# Changing an antibody Fv against a DUF7660 protein

The target is a DUF7660 domain-containing protein from a Chitinophagaceae bacterium.

Target sequence: MQFPDTNNINSRESFIEFIELLHADLNQNKEKWENSTLETFLETLAQYAKDIQGYYDYSTPGINADTPSWKVFADMLIGASVYE

Starting Fv, numbered sequentially along each chain: VH: DVQLQESGPSLVKPSQTLSLTCSVTGDSVTSWYWSWIRKFPGNRLEYMGYVFYNGNTIYNPSLKSRISITRDTSKNQYYLDLNSVTTEDTATYYCANYNFRYWGQGTLVTVSA VL: DIVLTQSPATLSVTPGNSVSLSCRASQSVDNRLHWYQQKSHESPRLLIKARNKRMSGIPSRFSGSGSGTDFTLSINSVETEDFGMYFCQQSYDFPLTFGGGTKLEIK

Structure prediction before any mutation:
């Protein structure tokens, strides 16, 4: 399972490409996704969105998850696939 | 299917940099995150830090001025550098994947003059 | 940092009997508490994740329970292969931390 660098996801076009890659990864690597059903994915998306500011505070100080961006939403979607 | 293997020196002198490699097969180092953990004599386990899919890192605050975790996606490897080691850094060092299901075999690193 | 306190430090048991290992967290970790087994000269092995989700290949005699700050690993009818160290680990907050371990040994 392989995720793109979300620092490059800064437009609607690049976000569309990201979603297509995420969908392809689900099809090829479903067994490696922690949250591979719609129910578990959405449940975890909500939980990771709650927690993601902690990730930014430790890894990339200065990113505010309350300021929406294509990058922040892409990061949330990646977390939704594997977060526990 | 996923296998991790640590490699590097087993003996490092105080004040030097401890450098280890984790080689990964069966998955990509660009999946979620990859970890370094160490086990001290006396069975105390410590998380050292992580490198994420986008290259970002999170380090244990106890190590933040001394630790660097990097990766080479073309070799599917990630690395630990721990600067200015002392005898207190003697431990078995493990690499592990993001859900900690797969661990390397561990490598004992002794810090001694 | 979240401190995990495991008790007892050593637990002696005759094979066939059942045991419970305790892990107490210094603050709530919800259900983000995991259990590992480590035998001599081996790497840690994940047994139970998220409080009570037994990993594939782990015998059903292992089970996890608890929530918040108090967690238990139960082993029904201990077998000789079960002796070794057991660690709890939390993934609620950074840094991720481990308990000090419980040694399970033959009585």

All structures, and all judgments of whether a change helps, hurts or preserves binding, are computed rather than measured.

## Light-chain K53->T/Y92->A

Neither K53 in CDR-L2 nor Y92 in CDR-L3 touches the target consistently. The double mutation is predicted to compromise affinity, so we keep the starting design. The mutant cannot be placed reliably on the target, and the contacts do not explain the loss.

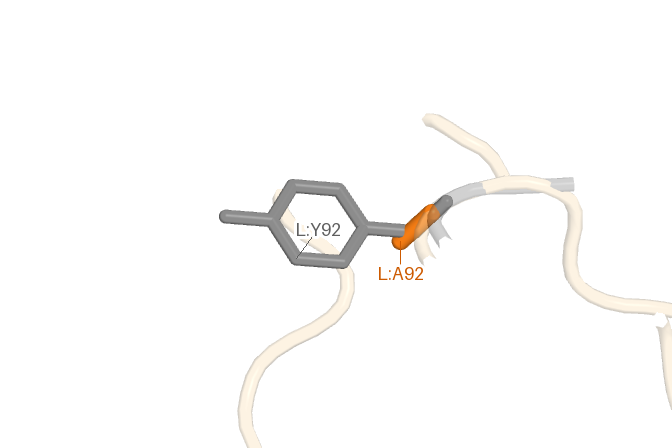
Light-chain Y92->A, overlaid on the earlier pose, has the old side chain gray and the new one orange; target residues, elsewhere blue, are too distant to appear. Here and below, any dashes link polar atoms that lie close in one sampled model; the discussion ignores those that don't recur across predictions.

## Heavy-chain W32->F / light-chain P95->I

Heavy-chain W32 in CDR-H1 rests on target Y48, I78, G79 and V82, while light-chain P95 in CDR-L3 has no lasting contact. With both changes introduced, predicted binding improves greatly, and this becomes the best design so far.

F32 keeps the same largely hydrophobic patch and adds target Y83. Light-chain I95 and D93 now meet target Y58, and light-chain F94 reaches target D51 and G54. Removing proline may let CDR-L3 settle against this helix, but the mutant does not separate the two changes.

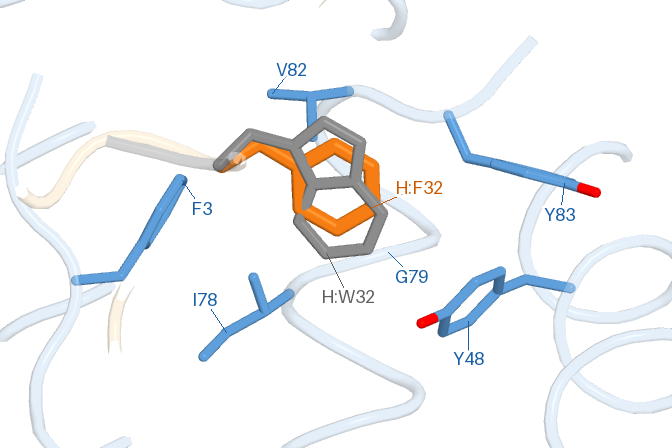
Heavy-chain W32->F is shown among target Y48, I78, G79, V82 and Y83.

## Light-chain F94->L

F94 in CDR-L3 lies against target D51, G54, Y55, Y58 and Y83. F94->L makes predicted binding much weaker and is dropped.

Leucine retains target G54, Y55 and Y58 but misses D51 and Y83, and light-chain D93 leaves target Y58. A smaller, branched side chain probably cannot span this tyrosine-rich surface as a flat ring does.

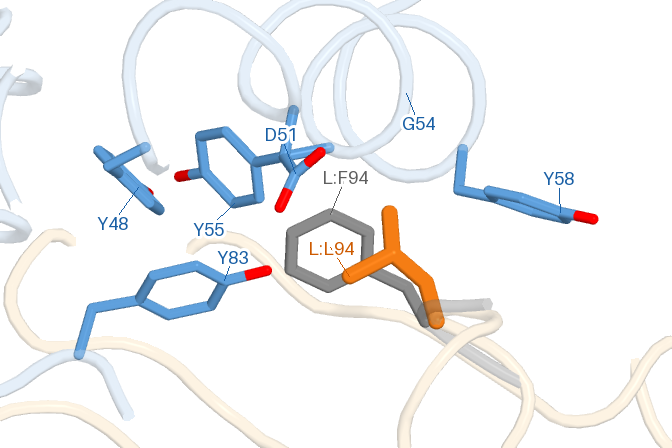
Light-chain F94->L is shown with target D51, G54, Y55, Y58 and Y83.

## Light-chain F94->W

The same phenylalanine, spanning target D51, G54, Y55, Y58 and Y83, now becomes tryptophan. This mutant is predicted to be a stronger binder than the best design so far and takes its place.

W94 touches target Y48, G54, Y55, Y58 and Y83 and hydrogen-bonds to the backbone of D51. The order of leucine, phenylalanine and tryptophan suggests that this site rewards aromatic area, with the indole NH supplying a donor the others lack.

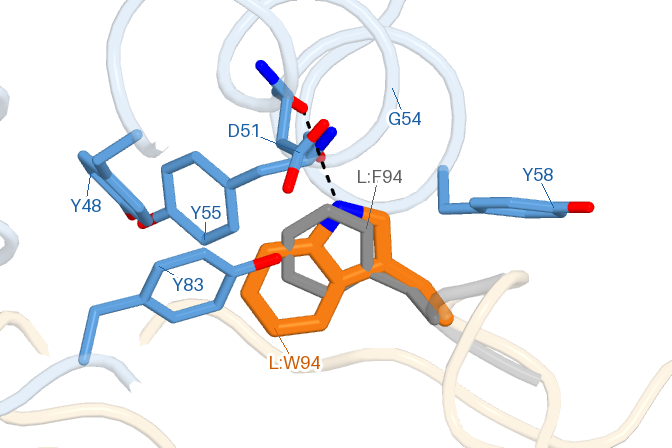
Light-chain F94->W is shown with target Y48, D51, G54, Y55, Y58 and Y83.

## Light-chain S91->N

S91 in CDR-L3 has no regular partner on the target. The S91->N mutation is predicted to leave affinity about the same, and serine stays. Asparagine only grazes target E84, apparently too lightly to matter.

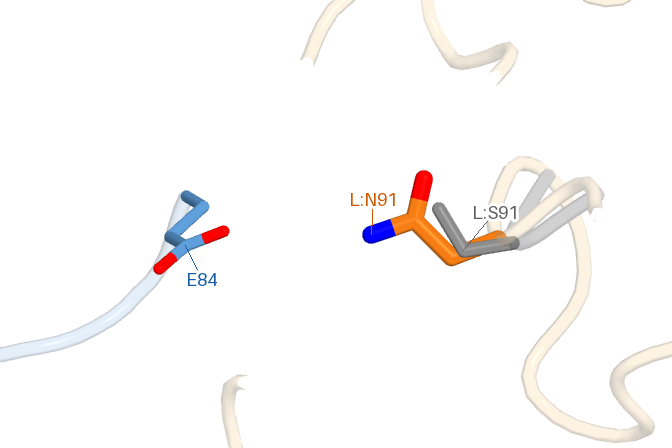
Light-chain S91->N appears beside target E84.

## Heavy-chain Y53->W/N54->L

In CDR-H2, Y53 contacts target F3 and I78 and hydrogen-bonds to D75, while N54 touches target D5 and hydrogen-bonds to Y55. If both are changed, the computed verdict is impaired binding, so neither change is kept.

The new residues preserve the packing but lose both hydrogen bonds, with W53 bonding to the target P4 backbone instead. Heavy-chain N56 gains target S59 and T60, while heavy-chain S28 loses target Q2. The original polar pairings may be worth more than added hydrophobic bulk, though either change could be responsible.

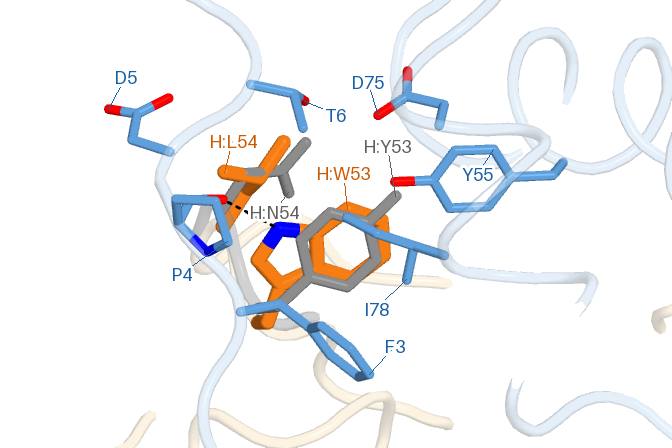
Heavy-chain Y53->W/N54->L is shown near target F3, P4, D5, Y55, D75 and I78.

## Heavy-chain S28->G/F52->G

S28 in CDR-H1 touches target Q2, and F52 in CDR-H2 leans on target Y55. S28->G/F52->G makes modelled binding much weaker and is discarded.

The Fv adopts a different pose, in which G28 brushes target D5 and G52 has no stable contact. Glycine removes packing surface and loosens loops, and either effect could unsettle the earlier arrangement.

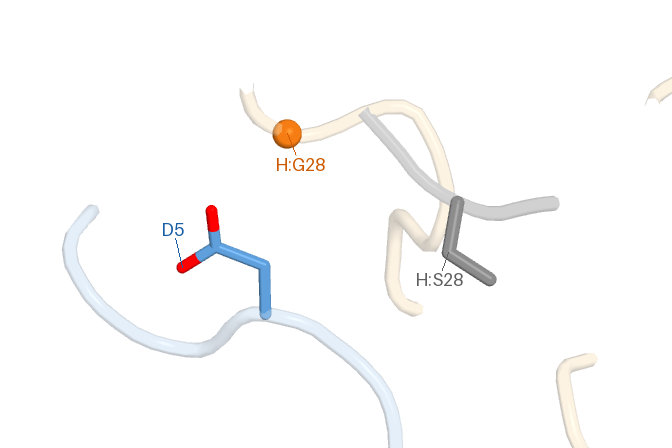
Heavy-chain S28->G is shown near target D5, with the earlier binder overlaid on the mutant's pose.

## Heavy-chain S31->F/Y98->L / light-chain R32->Q

Heavy-chain S31 in CDR-H1 touches target M1, and Y98 in CDR-H3 touches target M1 and V82. Light-chain R32 in CDR-L1 contacts target Q47, forms a salt bridge with D51 and hydrogen-bonds to Y83. The triple mutant is expected to bind far more weakly than the best design so far and is set aside.

F31 reaches target M1, F3 and V82, but L98 only skims V82 and E84, and Q32 only skims E84. Heavy-chain D27 also loses a salt bridge to target K32. New contacts from heavy-chain N56 to target S59 and heavy-chain N99 to target E84 apparently cannot repay the lost charge pairs and tyrosine packing.

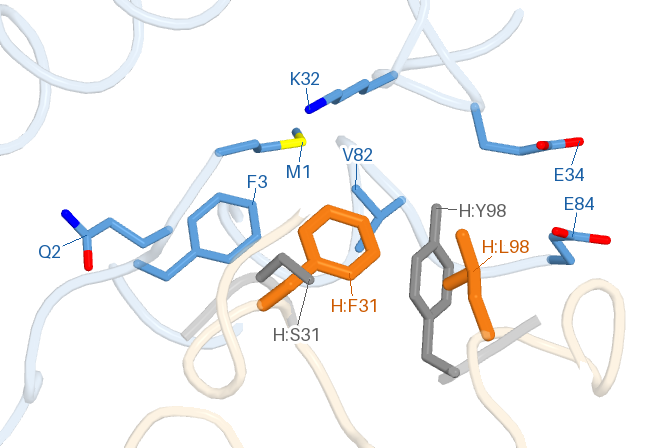
Heavy-chain S31->F/Y98->L is shown with target M1, F3, K32, V82 and E84.

## Light-chain Y92->K

Y92 in CDR-L3 makes no persistent contact with the target. In the prediction, Y92->K leaves affinity essentially unchanged, and we keep tyrosine. Lysine finds no partner either, which probably explains why such different chemistry is tolerated.

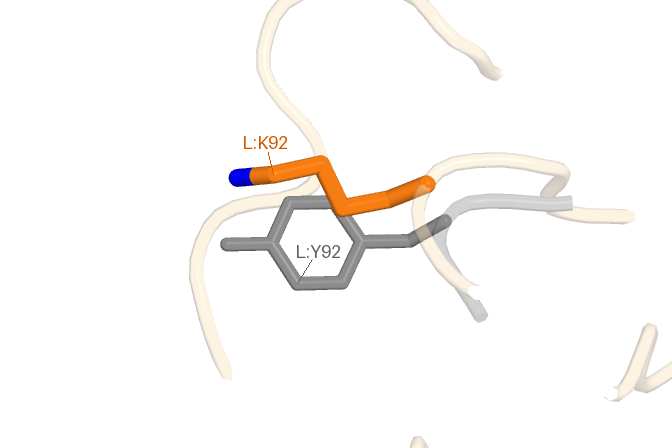
Light-chain Y92->K is shown with no target residue near enough to draw.

## Heavy-chain F52->H

The ring of F52 in CDR-H2 sits against target Y55. If histidine is introduced, predicted binding is severely impaired, so phenylalanine stays.

H52 still touches target Y55 and even hydrogen-bonds to it. However, heavy-chain N54 switches its hydrogen bonding from target Y55 to T6, and light-chain K49 loses its salt bridge to target E84. A polar ring may compete with its neighbor for the tyrosine and cost more to bury. An added hydrogen bond must be weighed against what it displaces.

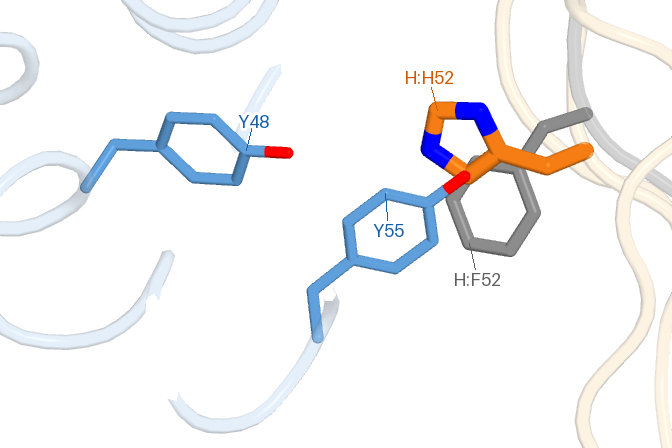
Heavy-chain F52->H appears beside target Y48 and Y55.

## Heavy-chain F32->Y/N56->G/I58->R

F32 covers target Y48, I78, G79, V82 and Y83. In CDR-H2, N56 hydrogen-bonds to target Y55, and I58 rests on target Y55, Y58 and S59. Together the changes make computed binding much weaker, and none is retained.

No dependable pose emerges, so new contacts cannot be assigned. Putting a hydroxyl and a charge at two nonpolar contacts is plausibly costly, but the glycine could also contribute.

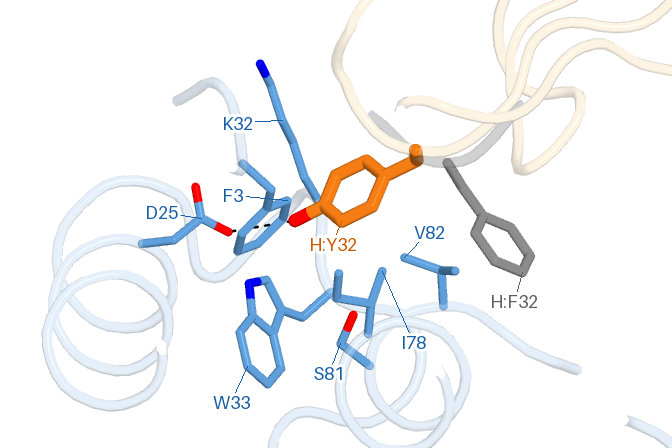
Heavy-chain F32->Y is drawn with target F3, D25, K32, W33, I78, S81 and V82.

## Heavy-chain F32->W/F100->Y

F32, on the patch around target I78 and V82, returns to tryptophan, while F100 in CDR-H3, which has no steady partner, gains a hydroxyl. The mutant is predicted to bind about as well as the best design so far and is not adopted.

W32 touches the same residues as F32, and Y100 remains unengaged. Heavy-chain I58 loses target Y55, and light-chain W94 loses its bond to the target D51 backbone. Either ring seems acceptable at heavy-chain position 32. This hints, without proving it, that light-chain P95->I mattered more in the earlier pair.

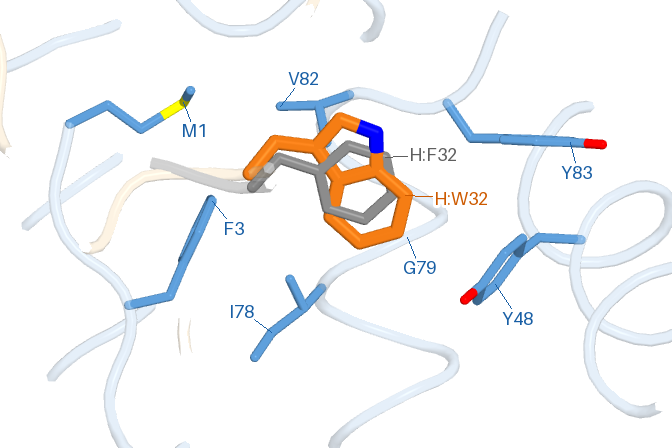
Heavy-chain F32->W is shown among target Y48, I78, G79, V82 and Y83.

## Heavy-chain G55->D/N56->D / light-chain N52->G

Heavy-chain N56 hydrogen-bonds to target Y55, whereas its CDR-H2 neighbor G55 and light-chain N52 in CDR-L2 have no consistent contacts. The triple mutation is predicted to boost affinity, and all three changes carry forward.

D56 keeps the hydrogen bond and now also presses against target Y55 and S59. Neither D55 nor G52 engages the target, but light-chain R51 gains a salt bridge to target E43, perhaps because the adjacent glycine lets its loop adjust. Closer packing and the new charge pair are both plausible causes, and no single change can claim the gain.

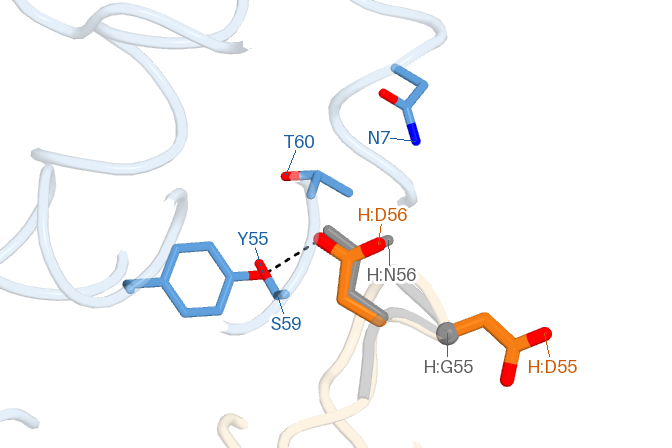
Heavy-chain G55->D/N56->D is shown near target N7, Y55, S59 and T60.

## Heavy-chain S28->N/F32->L / light-chain D93->E

Heavy-chain S28 touches target Q2, and heavy-chain F32 covers target Y48, I78, G79, V82 and Y83. Light-chain D93 in CDR-L3 hydrogen-bonds to target Y58. With these changes introduced, the predicted result is a large loss of binding, so they are dropped.

L32 holds only target V82, while N28 and E93 disengage and heavy-chain S31 loses target M1. New contacts elsewhere with target Q2, E34 and E84 do not compensate. Leucine probably underfills the hydrophobic patch, although the other changes may share the blame.

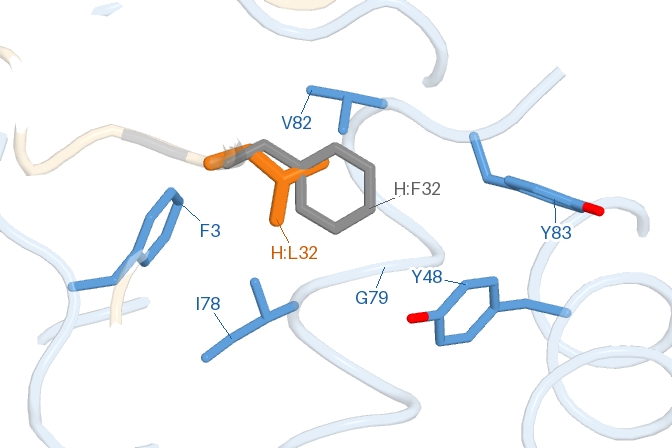
Heavy-chain F32->L is drawn with target Y48, I78, G79, V82 and Y83.

## Heavy-chain F52->L/T57->S/Y98->A

In CDR-H2, F52 contacts target Y55, and T57 grazes target Y58 and S59. Y98 in CDR-H3 lies on target M1 and V82 and hydrogen-bonds to the K32 backbone. The combination makes predicted binding much weaker and is not kept.

The mutant's placement is too uncertain for its contacts to be read. Removing two aromatic rings from the interface is a likely cause, but their separate costs are unknown.

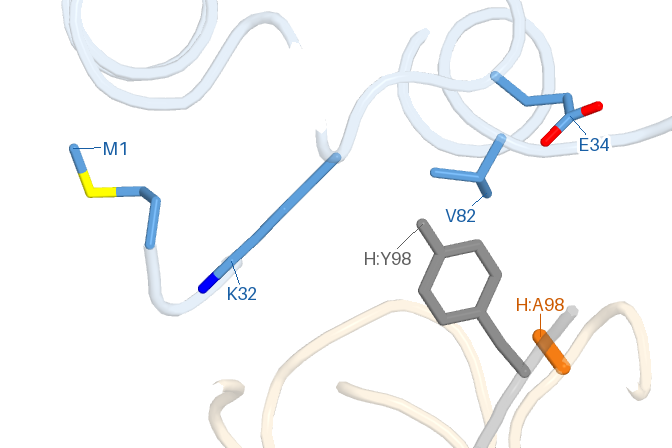
Heavy-chain Y98->A is drawn with target M1, K32, E34 and V82.

## Light-chain R32->Y

R32 in CDR-L1 forms a salt bridge with target D51, touches and hydrogen-bonds to Y83, and bonds to the E84 backbone. The R32->Y mutant is predicted to be a far weaker binder than the best design so far, so arginine stays.

Tyrosine offers only a hydrogen bond to target Q47. Light-chain R51 also loses target E43, and light-chain W94 loses its bond to the target D51 backbone. This acidic region seems to need arginine's charge and reach, which also fits the earlier glutamine-containing mutant.

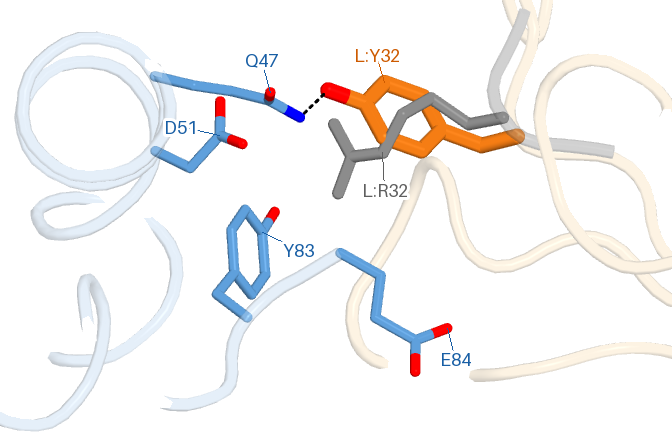
Light-chain R32->Y is shown with target Q47, D51, Y83 and E84.

## The resulting design

The best design overall carries heavy-chain W32->F/G55->D/N56->D and light-chain N52->G/F94->W/P95->I. Its interface is modelled with confidence, and it is predicted to bind far better than the starting Fv.

Final sequence: VH: DVQLQESGPSLVKPSQTLSLTCSVTGDSVTSFYWSWIRKFPGNRLEYMGYVFYNDDTIYNPSLKSRISITRDTSKNQYYLDLNSVTTEDTATYYCANYNFRYWGQGTLVTVSA VL: DIVLTQSPATLSVTPGNSVSLSCRASQSVDNRLHWYQQKSHESPRLLIKARGKRMSGIPSRFSGSGSGTDFTLSINSVETEDFGMYFCQQSYDWILTFGGGTKLEIK

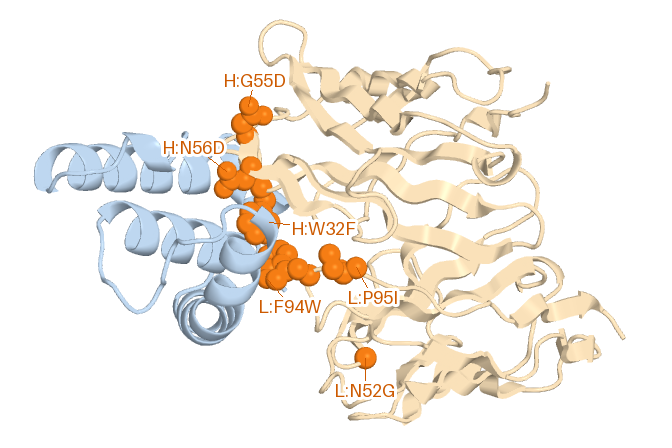
The whole complex shows the target in pale blue, the binder in pale orange and the changed side chains as orange spheres.

## What this target wants from a binder

The predictions favor aromatic side chains against the target's helices. Light-chain position 94 does best with tryptophan among target Y48, Y55, Y58 and Y83. Heavy-chain position 52 favors phenylalanine against target Y55, and heavy-chain position 32 accepts phenylalanine or tryptophan over target I78, G79 and V82. Heavy-chain Y53, I58 and Y98 and light-chain I95 also look worth keeping, though the evidence comes from combined changes.

Around this core, the predictions favor matched polar partners, most clearly light-chain R32 opposite target D51. The best model also pairs light-chain R51 with target E43, and heavy-chain N54 and D56 with target Y55.

They argue against shrinking the contacting rings to leucine, alanine or glycine, putting histidine at heavy-chain position 52, or removing the charge at light-chain position 32. The single changes tried at light-chain positions 91 and 92, which scarcely reach the target, bring no predicted gain.